The starting design is an antibody Fv modelled against UPF0235 protein A3I24_02115, from the bacterial candidate phyla. It sits across several target strands and an adjoining loop.

Target sequence: MIIQVKAKPASKEEKIIKISEKEFEVWVKESPIQGRANMAIIKALADYFKVPSSAVRIISGYTSRLKVLSIEGK

Starting design: VH: QVQLVQSGAEVKKPGASVKVSCKASGYNVNDLNIHWVRQAPGQGLEWMGYITVNLGVTKYNEKFKGKATMTSDTSASTAYMELSSLRSDDTAVYYCARGGDYDYALAYWGQGTTVTVSS VL: DIVMTQSPSTLSASVGDRVTITCKASQSIDDFLAWYQQKPGKAPKLLISDASNLASGVPSRFSGSGSGTEFTLTISSLQPDDFATYFCQQDFSFPSTFGQGTKLEIK

Computed backbone of the complex, before any changes:
Amino acid sequence: MIIQVKAKPASKEEKIIKISEKEFEVWVKESPIQGRANMAIIKALADYFKVPSSAVRIISGYTSRLKVLSIEGK
Amino acid sequence: QVQLVQSGAEVKKPGASVKVSCKASGYNVNDLNIHWVRQAPGQGLEWMGYITVNLGVTKYNEKFKGKATMTSDTSASTAYMELSSLRSDDTAVYYCARGGDYDYALAYWGQGTTVTVSS
Amino acid sequence: DIVMTQSPSTLSASVGDRVTITCKASQSIDDFLAWYQQKPGKAPKLLISDASNLASGVPSRFSGSGSGTEFTLTISSLQPDDFATYFCQQDFSFPSTFGQGTKLEIK
Repeated sequence: MIIQVKAKPASKEEKIIKISEKEFEVWVKESPIQGRANMAIIKALADYFKVPSSAVRIISGYTSRLKVLSIEGK
Repeated sequence: QVQLVQSGAEVKKPGASVKVSCKASGYNVNDLNIHWVRQAPGQGLEWMGYITVNLGVTKYNEKFKGKATMTSDTSASTAYMELSSLRSDDTAVYYCARGGDYDYALAYWGQGTTVTVSS
Repeated sequence: DIVMTQSPSTLSASVGDRVTITCKASQSIDDFLAWYQQKPGKAPKLLISDASNLASGVPSRFSGSGSGTEFTLTISSLQPDDFATYFCQQDFSFPSTFGQGTKLEIK
């Protein structure tokens, strides 16, 4: 499954907002420094979709708040 | 170092189409989202949408759906925007832009492409 | 769509003046606001991201503040290079939208 994610790093709160079946907003407290926000986004989406973190991959927009990710479902 | 270079100015008649290019250098193409922004003469800025250059995934401002078609060429690190069924009120400068690291704010801009639609 | 309203539309000032430009959002955008400077015939230049974060290479006389619906750009001591048009932009929700601009003119 391919999803578009609007990331909000360094936020005061953590949440996932489903905009549509393939569009999400992901708020994480971690800053973008050293990929920490990316790791938190992957973990949050893995928890949300109930998959291992290894099933969640950023495939576009590594340094962007506008990302595309793949989710390997069960 | 980081550059966005756009194609040259275009003069078109109503009903024609135009395709503007935006070539990026100094980027990893897998980390290249290109936004398109228009500015009509003497007017403000309008966000048109963006494209992921490596995947061709797009998000359009609804106002420009059917008018604008965004495409990309991954091997050339180039984004394209085609405007169809041109009208005189499509006369504008069209910019491509890229966000900064972990920022929606558009840190890098092309030089702009002037599209003039007149009979 | 979130409407961004700037004030004033035109501002006359002298070198050395402290200048404030306001941007108002039609609904809360938290701190997801950018400020741009544009000179005639040139592309916009990013000044401020996330309401208050100074962009790389931008002089420290520029500062931004605000959250929610009301934001300001301040130039603490106006320089000749600062005469331009200024735009705010929200990136909280799609479509991203810009203010109508503020033209800063020499007196």

All structures and outcomes here are computed predictions, with no experiment behind them. Binder residues carry H: or L: for the heavy or light chain and are numbered sequentially along each chain, while target residues have no prefix.

The heavy chain follows the target from Ile59 to Val68, with CDR-H1 and CDR-H3 meeting the loop from Gly61 to Arg65 and CDR-H2 lying against the strands. The light chain reaches Lys6, Lys8, Trp27 and Arg65. Each round edits the parent sequence, meaning the best design so far.

Round 1 changes H:Leu55 to Val. The leucine, in CDR-H2, rests against Ile59, Ser60 and Val68. In terms of predicted binding, the edit improves on the parent sequence and is carried forward. Valine keeps only the Ile59 contact, and L:Phe92 loses a backbone hydrogen bond to Lys6, so the contacts do not explain the gain.

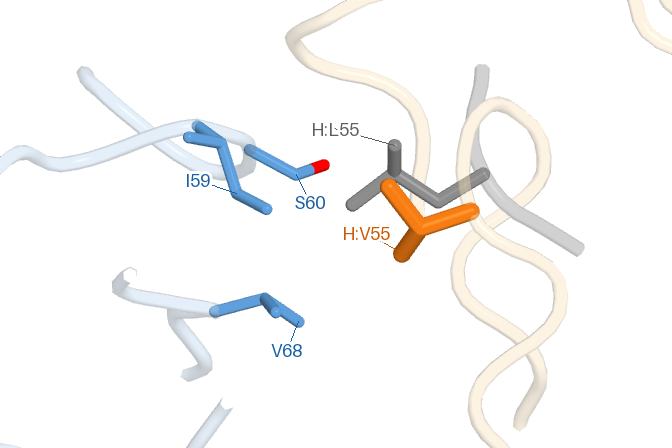
H:Leu55 to Val, with the old side chain in gray, the new one in orange, and target residues Ile59, Ser60 and Val68 in blue. Each close-up shows one of several predicted models, with close polar atoms joined by dashes; the description keeps to bonds found in a majority of the models.

Round 2 changes H:Lys59, which forms a salt bridge from CDR-H2 to Glu23, to Gln. This variant is predicted to bind more weakly than the parent sequence, and it is dropped. Glutamine still hydrogen-bonds to Glu23, which suggests that the positive charge itself is useful.

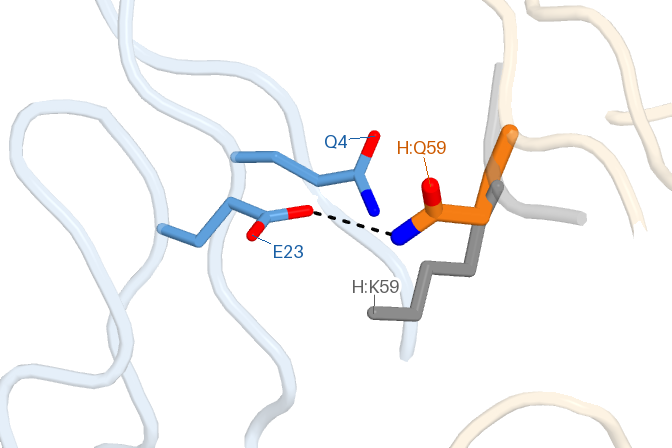
H:Lys59 to Gln, beside Gln4 and Glu23.

Round 3 changes L:Asp91 to Ala. In the parent sequence, this CDR-L3 aspartate holds Lys6 through a backbone hydrogen bond and a salt bridge. The edit is predicted to strongly disfavor binding and is set aside. The variant cannot be placed reliably on the target, so its contacts are unknown, though losing a charge partner for Lys6 is a plausible cause.

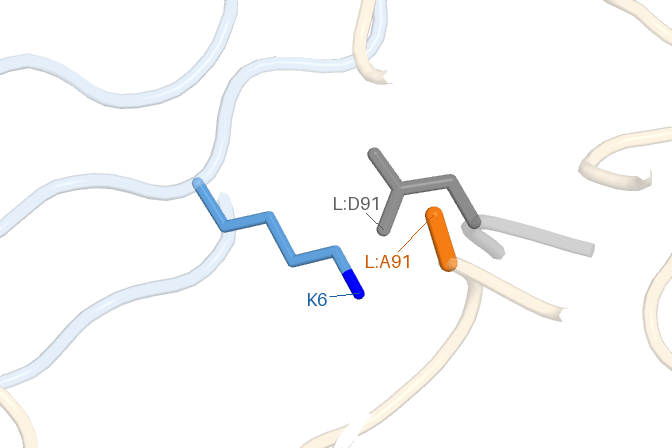
L:Asp91 to Ala, beside Lys6.

Round 4 combines H:Asn54 to Asp, H:Asp103 to Ser and L:Asp91 to Asn. H:Asn54 hydrogen-bonds to Ser60 and the Ile59 backbone, H:Asp103 grazes Arg65, and L:Asp91 pairs with Lys6. The edits are predicted to make a far poorer binder, so the parent sequence stays. H:Asp54 keeps only the Ser60 bond, H:Ser103 still grazes Arg65, and L:Asn91 retains the backbone bond without the salt bridge. H:Asn30 also loses its backbone bonds to Ser60 and Gly61. The lost charge pair echoes round 3, but no single edit can be blamed.

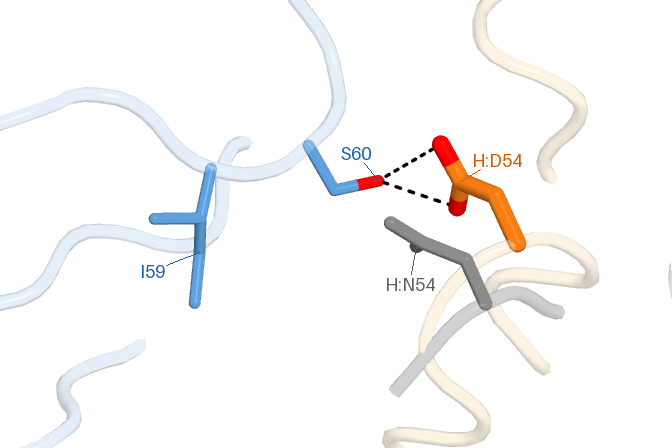
H:Asn54 to Asp, beside Ile59 and Ser60.

Round 5 changes H:Tyr50 to Met, H:Val57 to Phe and L:Phe94 to Glu. All three face the strands: the tyrosine touches Leu66, the valine Gln4 and Val68, and the phenylalanine Lys6 and Leu66. For modelled binding, this is a large step backward, and it is discarded. No dependable pose emerges. Crowding near Val68 or a charge beside nonpolar Leu66 could contribute, but the effects cannot be separated.

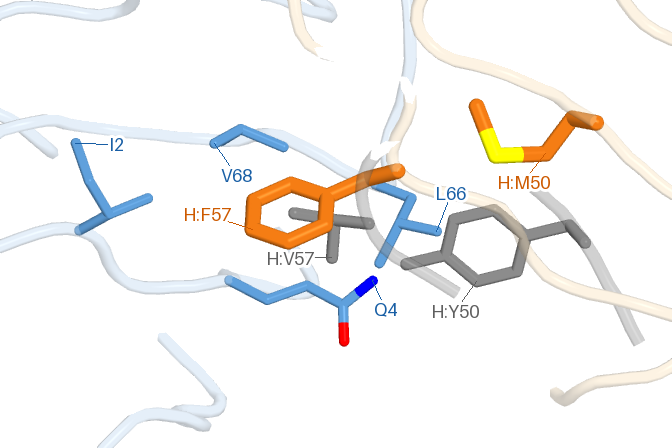
H:Val57 to Phe and H:Tyr50 to Met, with Ile2, Gln4, Leu66 and Val68.

Round 6 changes L:Asp91, the partner of Lys6, to Gln. The variant is expected to bind far more weakly than the parent sequence and is not kept. Its placement is again uncertain. Alanine, asparagine and glutamine all lack the negative charge, so polarity alone seems insufficient here.

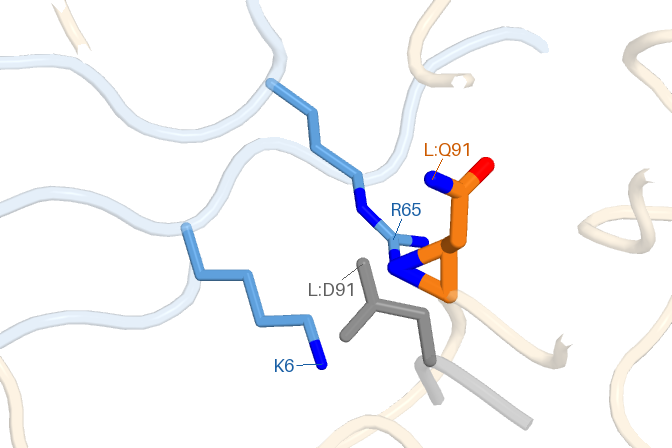
L:Asp91 to Gln, with Lys6 and Arg65.

Round 7 changes H:Tyr104 to Asp. This CDR-H3 tyrosine lies against Lys6, Arg65 and Leu66 and hydrogen-bonds to the Ala7 backbone. Applied to the parent sequence, the edit strongly favors predicted binding and is carried forward. Aspartate hydrogen-bonds to Ser64 and the Arg65 backbone while resting against Arg65. A small, negatively charged acceptor probably suits this polar, basic neighborhood better than a bulky ring.

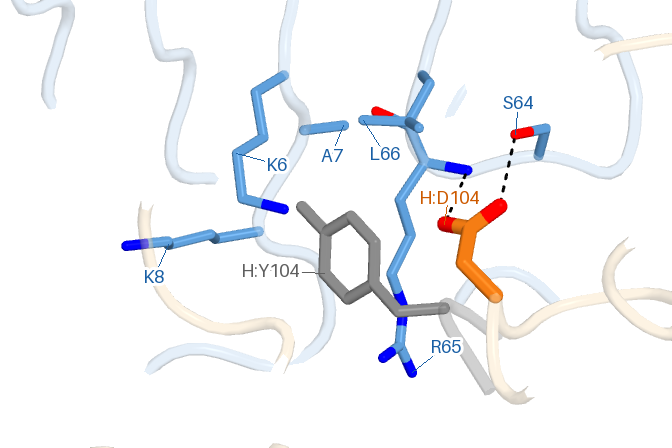
H:Tyr104 to Asp, with Lys6, Ala7, Ser64, Arg65 and Leu66.

Round 8 changes H:Asp104, now bonded to Ser64 and Arg65, to Gly. Against the parent sequence, this is predicted to leave a poorer binder, so aspartate stays. Glycine only brushes Arg65, and the missing hydrogen bonds likely account for the loss.

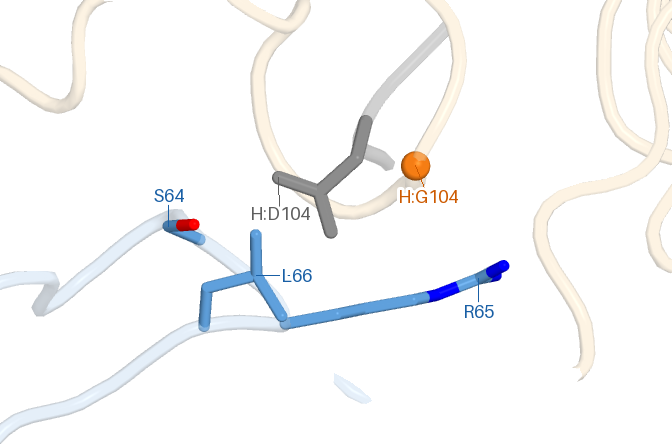
H:Asp104 to Gly, with Ser64, Arg65 and Leu66.

Round 9 changes H:Gly99, a CDR-H3 residue with no consistent target contact, to Glu. In predicted binding, this is neither a gain nor a loss, and the parent sequence stands. Glutamate hydrogen-bonds to Ser64, which perhaps adds little because H:Asp104 already engages that serine.

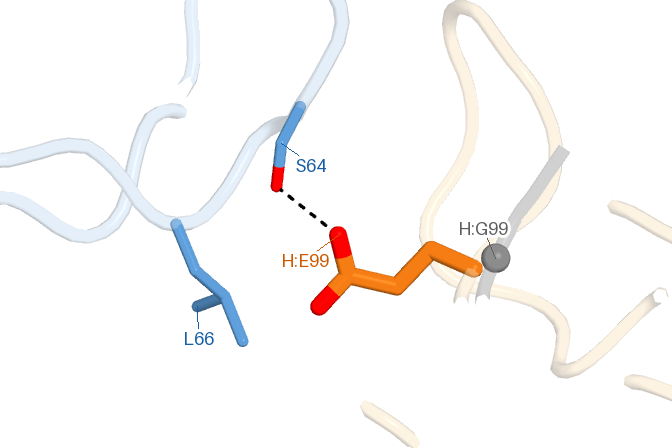
H:Gly99 to Glu, with Ser64 and Leu66.

Round 10 combines H:His35 to Val, H:Asn54 to Tyr and H:Asp103 to Ile. The asparagine bonds to Ile59 and Ser60, while the histidine skims Leu66 and the aspartate skims Arg65. The variant is expected to bind more weakly than the parent sequence and is dropped. H:Val35 makes no lasting contact, H:Tyr54 loses both hydrogen bonds, and H:Ile103 just reaches Thr63. H:Asp101 lets go of Thr63 and H:Asn30 loses its bond to Gly61, so together the edits may unsettle the fit along the target loop.

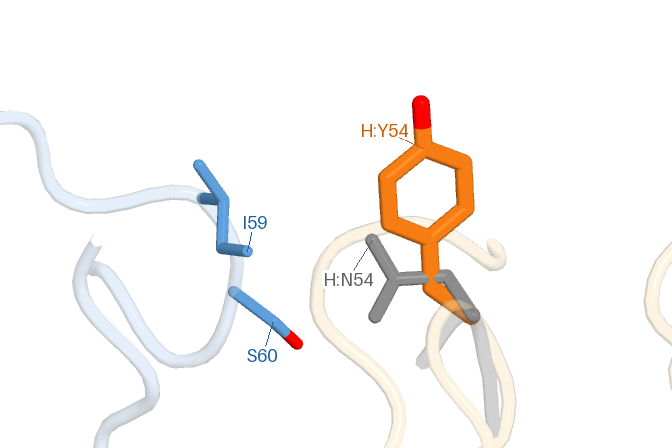
H:Asn54 to Tyr, beside Ile59 and Ser60.

Round 11 changes H:Asp101, which touches and hydrogen-bonds to Thr63 from CDR-H3, to Glu. The edit is computed to be binding-neutral and is not adopted. The longer side chain still rests on Thr63 without the hydrogen bond, suggesting that this bond contributes little.

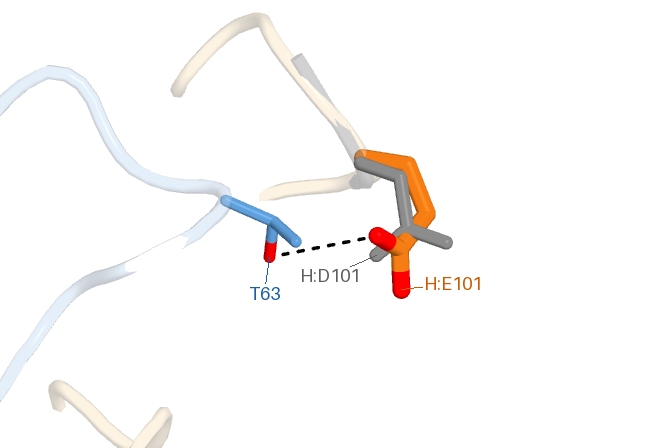
H:Asp101 to Glu, beside Thr63.

Round 12 changes L:Asp30, a CDR-L1 residue in glancing contact with Trp27, to Phe. This is predicted to give a poorer binder than the parent sequence, which is retained. Phenylalanine does settle against Trp27, so the contacts alone do not explain the result. Giving up negative charge near a basic surface may outweigh the added packing.

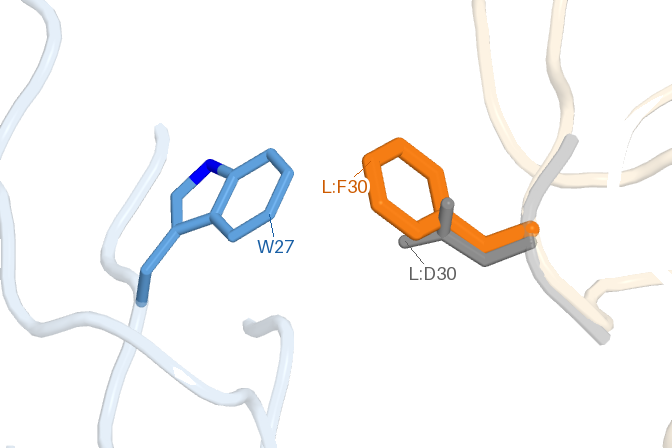
L:Asp30 to Phe, beside Trp27.

Round 13 changes H:Asn54, which bonds to Ser60 and the Ile59 backbone, to Lys. Modelled binding neither gains nor loses, so asparagine remains. Lysine gives up the Ser60 bond but keeps the backbone bond and leans on Ile59, a contact H:Val55 now loses. These exchanges may roughly cancel.

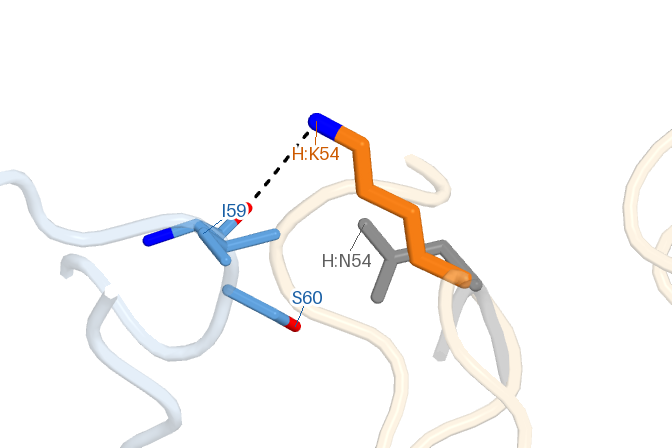
H:Asn54 to Lys, beside Ile59 and Ser60.

Round 14 changes H:Asn30 to Asp. This CDR-H1 residue bonds to Ser60 and Gly61 through its backbone. The variant is expected to bind on par with the parent sequence and is not kept. Both bonds persist, and a Tyr62 contact appears. The swap is probably tolerated because the main chain makes the bonds.

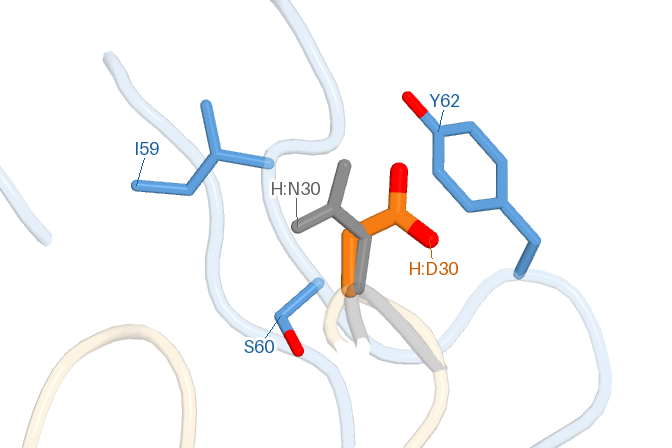
H:Asn30 to Asp, with Ile59, Ser60 and Tyr62.

Round 15 combines H:Gly99 to Glu, H:Asp104 to Gly and L:Phe32 to Glu. The glycine has no regular partner, the aspartate bonds to Ser64 and Arg65, and the CDR-L1 phenylalanine lies against Lys8. Applied to the parent sequence, the set favors predicted binding, and all three edits are carried forward. H:Glu99 bonds to Ser64, H:Gly104 brushes Arg65, and L:Glu32 keeps the Lys8 contact while adding a salt bridge.

Alone, the first edit is predicted to be neutral and the second harmful, so H:Glu99 may become useful once H:Asp104 gives up Ser64. The new salt bridge may also help, but no variant isolates it.

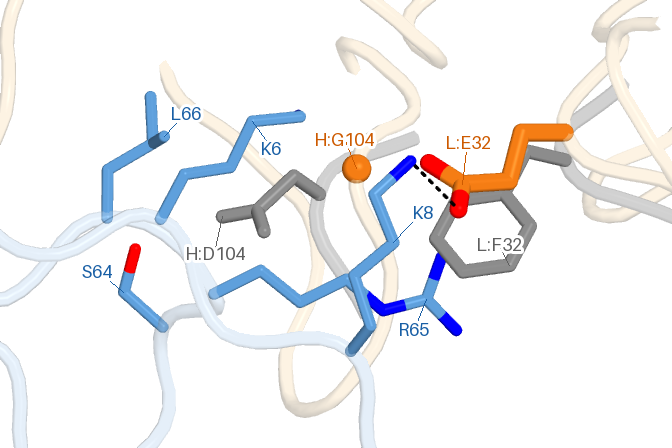
L:Phe32 to Glu and H:Asp104 to Gly, with Lys6, Lys8, Ser64, Arg65 and Leu66.

Round 16 changes H:Asp31 to His, H:Tyr50 to Ile and H:Lys59 to Asp. H:Asp31 nestles against Gly61 to Thr63, bonding to the Tyr62 and Thr63 backbone and the Thr63 side chain. H:Tyr50 touches Leu66, and H:Lys59 pairs with Glu23. The edits are predicted to leave a far poorer binder and are discarded. H:His31 holds only Tyr62, H:Ile50 still touches Leu66, and H:Asp59 pairs with Lys6 instead of Glu23. Thinner hydrogen bonding to the loop and the lost Glu23 pairing are both plausible causes, though their shares are unknown.

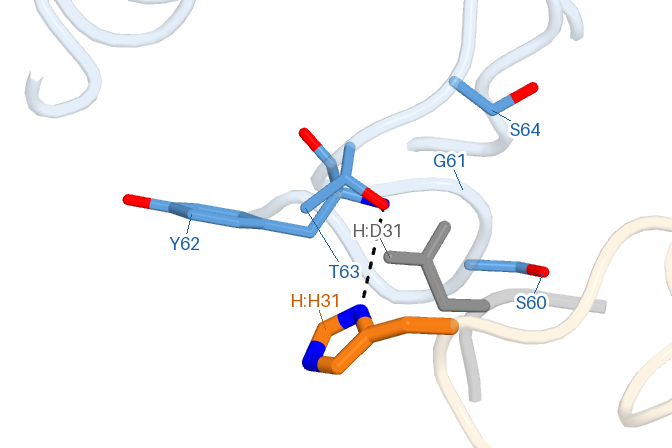
H:Asp31 to His, with Ser60, Gly61, Tyr62, Thr63 and Ser64.

The best design overall comes from round 15 and carries H:Leu55 to Val, H:Gly99 to Glu, H:Tyr104 to Gly and L:Phe32 to Glu. It is predicted to bind far better than the starting design, with a confidently modelled interface.

Final design: VH: QVQLVQSGAEVKKPGASVKVSCKASGYNVNDLNIHWVRQAPGQGLEWMGYITVNVGVTKYNEKFKGKATMTSDTSASTAYMELSSLRSDDTAVYYCAREGDYDGALAYWGQGTTVTVSS VL: DIVMTQSPSTLSASVGDRVTITCKASQSIDDELAWYQQKPGKAPKLLISDASNLASGVPSRFSGSGSGTEFTLTISSLQPDDFATYFCQQDFSFPSTFGQGTKLEIK

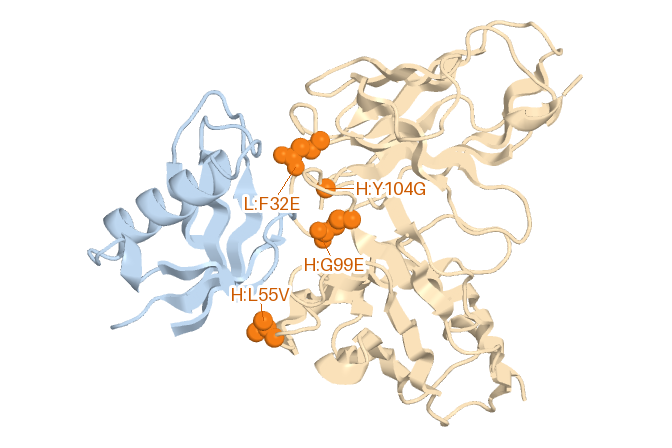
The whole final complex, with the target in pale blue, the binder in pale orange, and side chains that differ from the start as orange spheres.

For this target, the predictions favor matched charges: acidic side chains at L:32 for Lys8 and L:91 near Lys6, and lysine at H:59 for Glu23. Aspartate at L:91 is especially well supported, although its salt bridge is absent from the final model. Along the target loop, they favor an acidic hydrogen-bond acceptor for Ser64, from either H:104 or H:99, with a small residue at H:104. Over the strands, they prefer valine to leucine at H:55.

H:Asp31, H:Asn33, H:Tyr102 and L:Asp50 also hold the loop, while H:Tyr50 and L:Phe94 cover Leu66 and L:Phe92 covers Trp27, though none of these is tested alone. There is room for Asp at H:30, Lys at H:54 and Glu at H:101. The predictions argue against neutralizing L:91 or H:59, placing a bulky ring at H:104 or L:30, and removing the acid beside Ser64 without supplying another.